The starting design was a helical minibinder of 77 residues, modelled with its first and fourth helices against a bacterial DUF4242 domain-containing protein.

Target sequence: MPKYIIERDVPGVGSLSLREQKAGALKSLRAVKELGIQWQQSYICGNKTFCVYIADNKDIVRKHAERSGFPATKITEVKTMHDPTTAEMPINESTPDPPID

Starting binder: SAEMRREGLLAPGQYIMAAVLIEAAERGLSHEEAVEIFARRVRAKISDPDVQRDLEDRFRAMSDEEFEREARELAAQ

Folding the sequences together gives this model.
Amino acid sequence: MPKYIIERDVPGVGSLSLREQKAGALKSLRAVKELGIQWQQSYICGNKTFCVYIADNKDIVRKHAERSGFPATKITEVKTMHDPTTAEMPINESTPDPPID
Amino acid sequence: SAEMRREGLLAPGQYIMAAVLIEAAERGLSHEEAVEIFARRVRAKISDPDVQRDLEDRFRAMSDEEFEREARELAAQ
């Protein structure tokens, strides 16, 4: 199943109390159970959130955002993930590599 | 869009609302009592009076049945 990053503008989200953060997480858990999507993690910035889900398609992710009351500003499909172990990956000579940033 | 920008301004209120609903279930608060707590917390964290009013109106507009169901479901997790 594909992975998606949901970007939301949420002014002041980084300054919410621990009780408010927990309440938000409980609301999210209810919504993902109802839609059968997998919440991986969320990154809470000062005024934005970046939430990572695994779901069948982009439309289900958009529906989750609408039902949760937090419409997505942008939904982007993840093609691959890099971490330090990516530098240890064997070279695949038969497949062109994506551009390195 | 103006509509997306307004929804973004309301979004922190959704977190505050969820926290008040859970507190209401934990303390046995009535909907009216919860509205007063919500209004104080919204006014403490959100400076725009139009956004404050919209959030308070949305919470107040919940029926007592909807309020009790939402509070119970969030607190049960």
């Amino acid at each position: 199943m594909p992975k998606y990053i949901i970007e939301r503008d949420v002014p002041g989200v980084g300054s919410l109390s621990l009780r408010e953060q927990k309440a938000g997480a409980l609301k999210s858990l209810r919504a993902v159970k109802e839609l059968g999507i997998q919440w991986q993690q969320s990154y809470i910035c000062g005024n934005k959130t970046f939430c990572v889900y695994i779901a069948d398609n982009k439309d289900i992710v958009r529906k989750h955002a609408e039902r949760s009351g937090f419409p997505a500003t942008k939904i982007t499909e993840v093609k691959t993930m890099h971490d330090p172990t990516t530098a240890e990956m064997p070279i695949n000579e038969s497949t062109p590599d994506p551009p390195i940033d | 869009s103006a509509e997306m920008r307004r929804e973004g301004l309301l979004a922190p209120g959704q977190y505050i609302m969820a926290a008040v609903l859970i507190e209401a279930a934990e303390r046995g608060l009535s909907h009216e009592e919860a509205v007063e707590i919500f209004a104080r917390r919204v006014r403490a964290k959100i400076s725009d009076p139009d956004v404050q009013r919209d959030l308070e109106d949305r919470f107040r507009a919940m029926s007592d049945e909807e309020f009790e169901r939402e509070a119970r479901e969030l607190a049960a997790q």

Binder helix 1 supplied most of the interface, with Tyr15 lying among target Val13, Leu16, Gly24 and Phe70. On its flanks, binder Lys45 formed a salt bridge with target Glu20, and binder Glu70 and Glu73 paired with target Arg30. All structures and binding outcomes here are computational estimates, not measurements. Each step applied replacements to the parent, the best binder up to that point.

## Step 1

Leu9 to Ala, Pro12 to Ala and Gln14 to Glu came first. Leu9 had grazed target Pro11, Pro12 had rested on target Val10 and Pro11, and Gln14 had hydrogen-bonded to target Lys27 and touched target Phe70. Predicted affinity was higher, and this became the parent. Glu14 formed a salt bridge with target Lys27 and lay against target Gly69 and Phe70. Ala12 made lighter contact, but removing proline may have steadied the helix; the contributions were not separated.

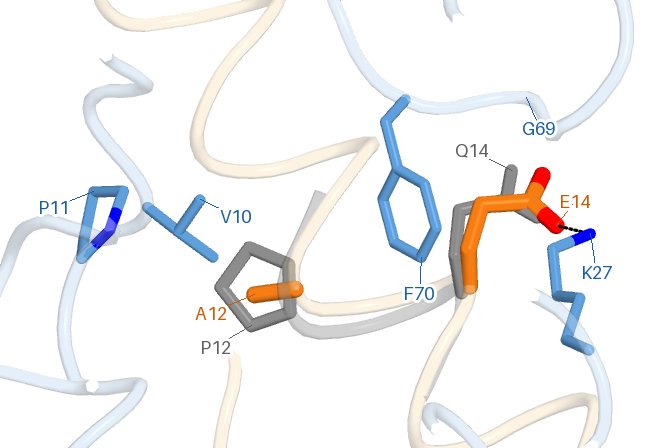
Gln14 to Glu and Pro12 to Ala (old side chains gray, new orange), with target Val10, Pro11, Lys27, Gly69 and Phe70 (blue). Dashes in these pictures mark polar contacts in a single prediction; some don't hold up in repeat predictions, and the text doesn't count them.

## Step 2

Ala12 to Asn altered a light contact with target Val10 and Pro11, and Gln77 to Met replaced a residue hydrogen-bonded to the target Leu26 backbone. The variant came out behind in the prediction. Asn12 bonded to the target Pro11 backbone and Met77 touched target Leu26, Leu29 and Arg30, perhaps too little to offset the lost bond and asparagine's poor helix propensity.

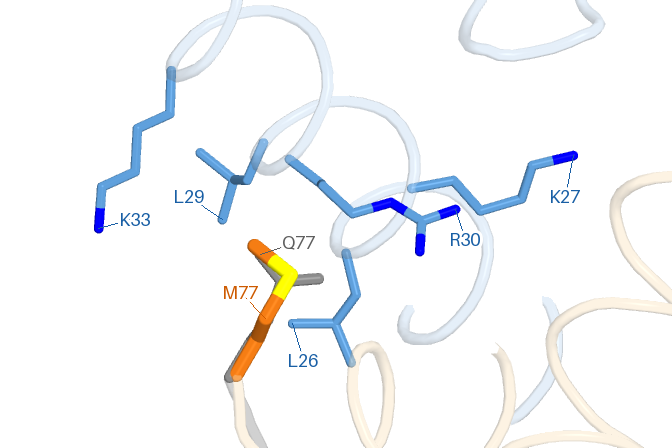
Gln77 to Met, with target Leu26, Leu29 and Arg30.

## Step 3

Glu14 to Leu, Glu26 to Ala and Glu73 to Lys changed acids that met target Lys27, Arg19 (faintly) and Arg30, respectively. Predicted binding was far weaker. No reliable pose emerged, but removing three negative charges and adding a positive one probably suited this basic surface poorly.

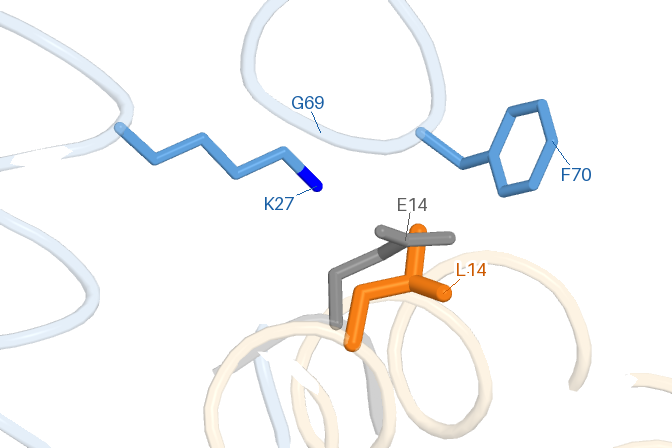
Glu14 to Leu, with target Lys27, Gly69 and Phe70.

## Step 4

Tyr15 to Gly, Glu73 to Lys and Gln77 to Arg involved contacts with the target's Phe70 patch, Arg30 and Leu26, respectively. The result was expected to be a much weaker binder. Its placement was uncertain; losing the aromatic ring and adding positive charge near target Arg30 were both plausible causes.

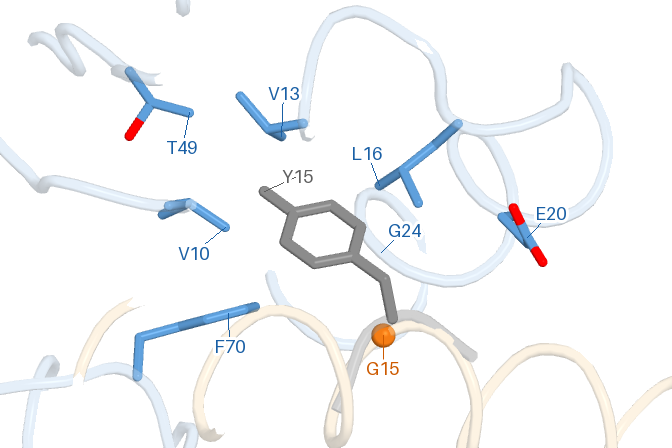
Tyr15 to Gly, overlaid on the parent's pose, with target Val13, Leu16, Gly24 and Phe70.

## Step 5

Glu14 to Asn and Glu70 to Arg changed the partners of target Lys27 and Arg30, while Tyr15 to Phe changed the ring beside target Phe70. Predicted affinity was far lower, and the binder could not be placed with confidence. Repulsion between binder Arg70 and target Arg30 may have contributed.

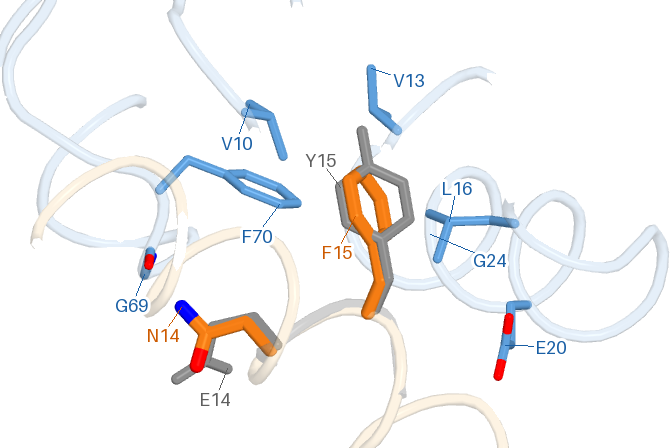
Tyr15 to Phe and Glu14 to Asn, overlaid on the parent's pose, with target Leu16, Gly69 and Phe70.

## Step 6

Ala12 to Glu, at a residue brushing target Val10 and Pro11, accompanied Tyr15 to Phe in the hydrophobic patch. The pair came out far behind in the prediction. Phe15 kept the tyrosine's four partners, and Glu12 only skimmed target Val10, Pro11 and Gly12, so the contacts did not explain the loss.

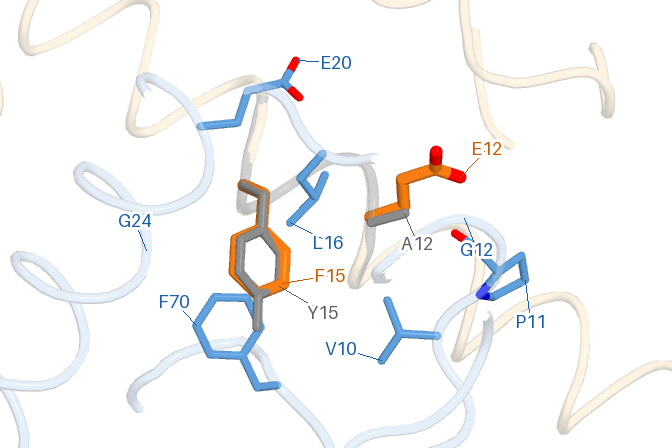
Tyr15 to Phe and Ala12 to Glu, with target Val10, Pro11, Leu16 and Phe70.

## Step 7

Gly8 to Tyr and Ala18 to Leu enlarged two residues, the first grazing target Asp9, Val10 and Pro11, the second resting on target Ala23. Predicted binding was much weaker. No dependable pose was found, possibly because the added bulk held helix 1 off the target.

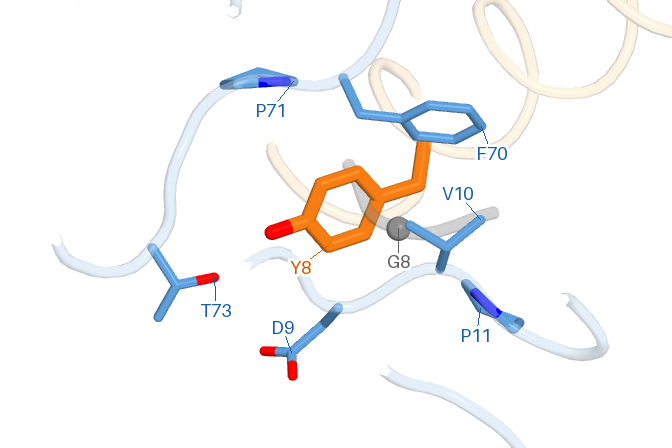
Gly8 to Tyr, with target Asp9, Val10 and Pro11.

## Step 8

Glu7 to Arg, Gly8 to Gln and Ala18 to Gln changed residues facing target Pro71, Asp9 through Pro11, and Ala23, respectively. This design fell far behind in the prediction, with its position unresolved. Polar bulk at binder positions 8 and 18 fared like hydrophobic bulk, suggesting limited room, although the charge reversal could also have mattered.

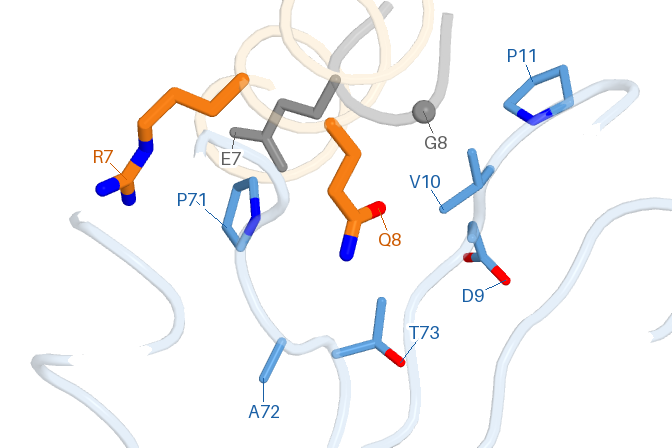
Gly8 to Gln and Glu7 to Arg, with target Asp9, Pro11 and Pro71.

## Step 9

Arg5 to Pro changed a residue with no lasting target contact, and Lys45 to Arg changed the partner of target Glu20. Predicted affinity was lower. Arg45 kept the salt bridge but not the packing, and binder Leu74 lost contact with target Arg30, although helix 1 gained contacts with target Val10 and Arg19. Proline may also have disturbed that helix.

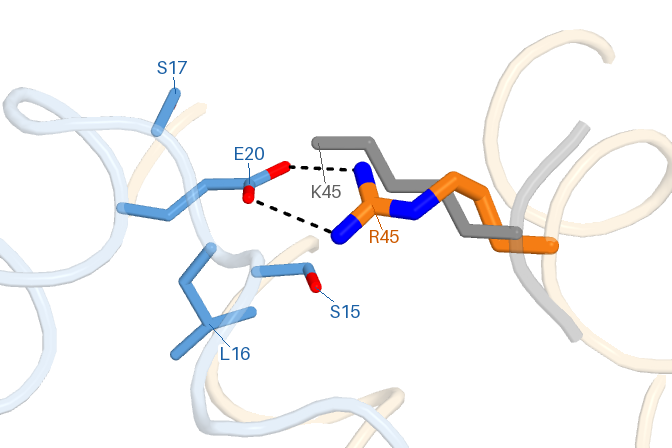
Lys45 to Arg, with target Ser17 and Glu20.

## Step 10

Glu7 to Asp, Gly8 to Ala and Ala19 to Asp altered residues beside target Pro71, Asp9 through Pro11, and Glu20, respectively. A much weaker binder was expected. Asp7 scarcely reached target Pro71, while Ala8 settled against target Asp9 and Pro11. Binder Asp19 and Glu23 gained salt bridges with target Arg19, but repulsion may have outweighed them: binder Asp19 lay near target Glu20, and binder Arg41 near target Arg19.

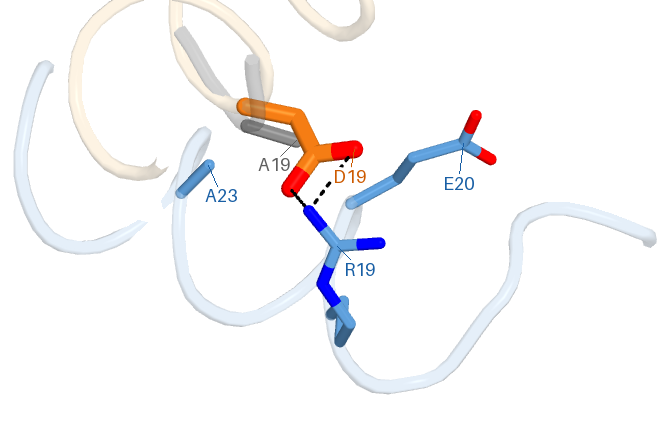
Ala19 to Asp, with target Arg19, Glu20 and Ala23.

## Step 11

Gly8 to Ala and Ala9 to Gly changed residues lightly touching target Pro11, and Glu70 to Asp shortened a partner of target Arg30. Predicted binding was weaker. Ala8 again met target Asp9 and Pro11, but Asp70 lost the salt bridge, probably for lack of reach. Target Arg30 now lay against binder Glu73 instead of Leu74.

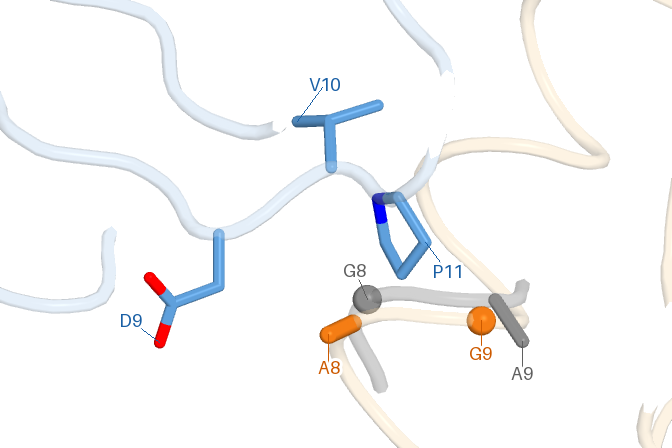
Gly8 to Ala and Ala9 to Gly, with target Asp9, Val10 and Pro11.

## Step 12

The replacements were Ile16 to Lys, Leu74 to Glu and Gln77 to Ile. Ile16 had grazed target Glu20, Leu74 had lain against target Lys27 and Arg30, and Gln77 had bonded to target Leu26. Predicted affinity was much lower, with no trustworthy pose. Leucine may have been covering the nonpolar stems of those basic side chains, a role glutamate fills poorly.

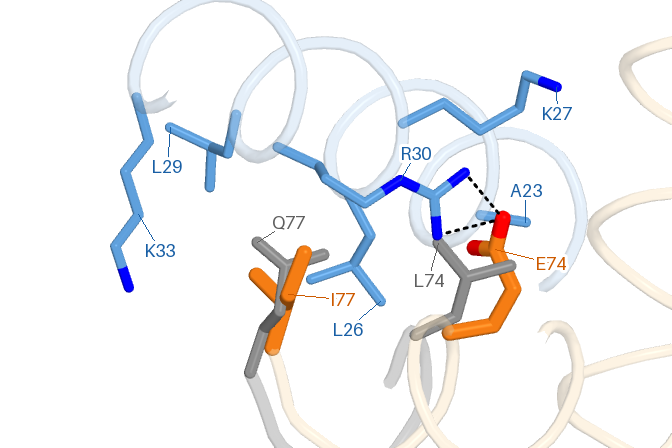
Gln77 to Ile and Leu74 to Glu, with target Leu26, Lys27 and Arg30.

## Step 13

Glu26 to Tyr, Lys45 to His and Leu74 to Asp involved a faint contact with target Arg19, the bridge to target Glu20, and packing against target Lys27 and Arg30. The variant came out far behind in the prediction and could not be reliably positioned. Short, mostly neutral histidine probably could not replace lysine, and an acid again displaced the leucine.

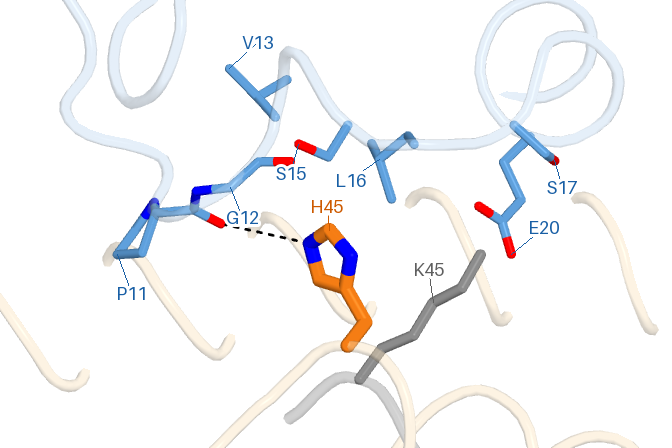
Lys45 to His, with target Leu16, Ser17 and Glu20.

## Step 14

Met4 to Arg and Ala9 to Leu changed residues brushing target Asp9 and Pro11, respectively, alongside Tyr15 to Phe in the hydrophobic patch. Predicted binding was stronger, and all three were carried forward. Arg4 reached target Thr73, the restored Leu9 rested on target Pro11, and Phe15 kept the ring's partners. The added packing may explain the gain. The tyrosine hydroxyl appeared dispensable, casting suspicion on Glu12 in step 6.

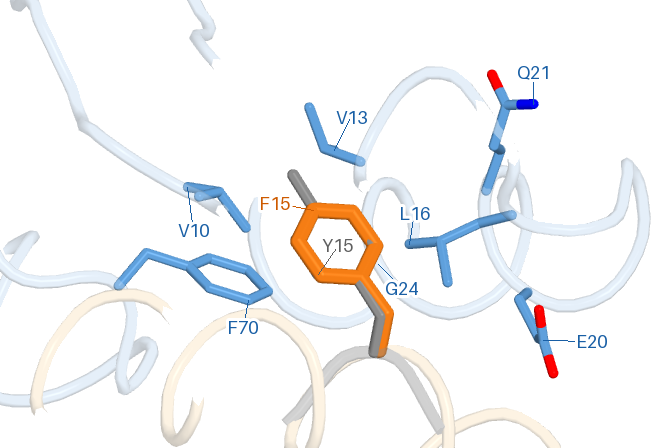
Tyr15 to Phe, with target Val13, Leu16, Gly24 and Phe70.

## Step 15

Glu14 to Asn replaced the residue bridging to target Lys27 and touching target Gly69 and Phe70; Phe59 to Leu changed a helix 3 residue without persistent target contact. The design came out ahead in the prediction and became the parent. Asn14 traded those contacts for a hydrogen bond to the target Gly69 backbone, so the salt bridge was not essential. Either that bond or altered packing within the binder could have helped.

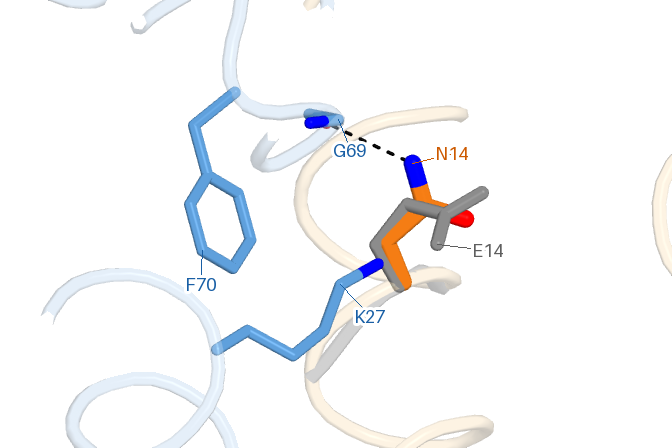
Glu14 to Asn, with target Lys27, Gly69 and Phe70.

## Step 16

Ala19 to Val and Leu74 to Tyr enlarged residues lying on target Glu20 and on target Leu26 and Lys27, respectively. Predicted affinity was far lower. The model gave no settled pose; crowding at either site, or valine's weaker helix preference, was a possible reason.

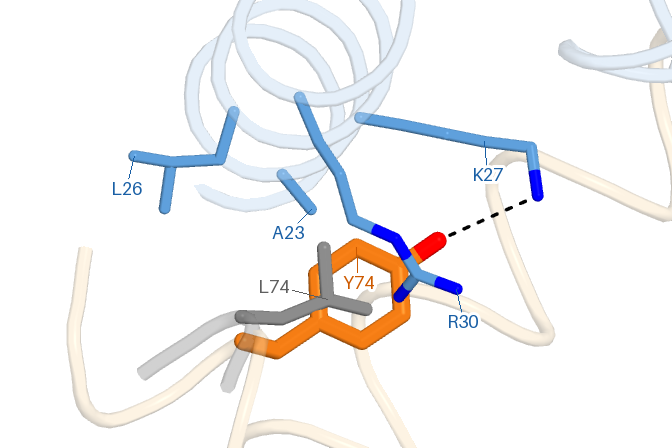
Leu74 to Tyr, with target Leu26, Lys27 and Arg30.

## Step 17

Ala19 to Asn, Glu26 to Gln and Gln77 to Gly changed contacts with target Glu20, Arg19 (faint), and Leu26 and Arg30, respectively. The variant was expected to be a weaker binder. Asn19 touched target Arg19 and Glu20, but Gln26 lost contact and Gly77 only brushed target Leu26, so reduced packing at the binder's end may have contributed.

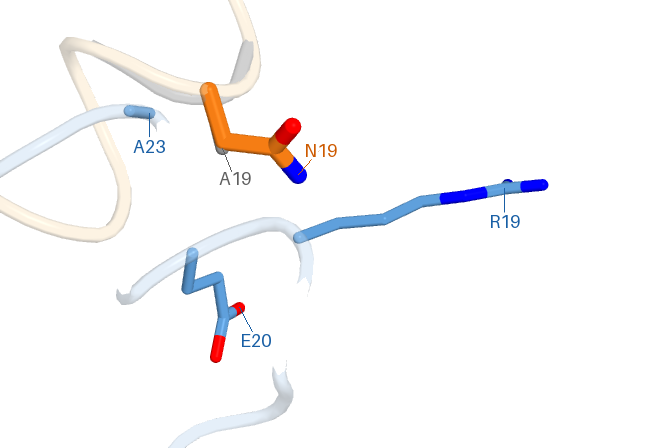
Ala19 to Asn, with target Arg19, Glu20 and Ala23.

## The resulting design

The best design came from step 15: SAERRREGLLAAGNFIMAAVLIEAAERGLSHEEAVEIFARRVRAKISDPDVQRDLEDRLRAMSDEEFEREARELAAQ

It differed from the start by Met4 to Arg, Pro12 to Ala, Gln14 to Asn, Tyr15 to Phe and Phe59 to Leu, and its predicted binding was far stronger.

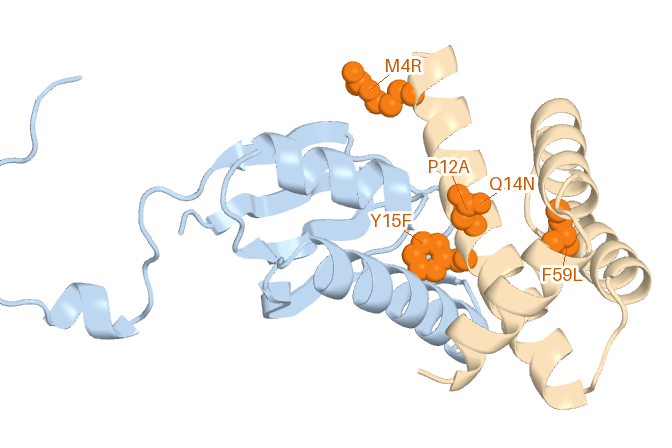
The final complex, with the target pale blue, the binder pale orange and side chains differing from the start as orange spheres.

Because replacements always came in groups, preferences at single positions remain inferences. The predictions favored an aromatic ring at binder position 15 against target Val13, Leu16, Gly24 and Phe70, with small residues at binder positions 8, 12, 18 and 19. Along the same helix, they favored a design with Arg4 on target Thr73, Glu7 on target Pro71, Leu9 on target Pro11 and a polar residue at 14 near target Gly69. On the flanks, they favored Lys45 opposite target Glu20, glutamates at 70 and 73 reaching target Arg30, and Leu74 and Gln77 covering target Leu26. Designs fared worse in the predictions when they added bulk or acidity at the small positions, placed positive charge opposite target Arg30, shortened binder Glu70, or exchanged binder Leu74 for an acid or tyrosine.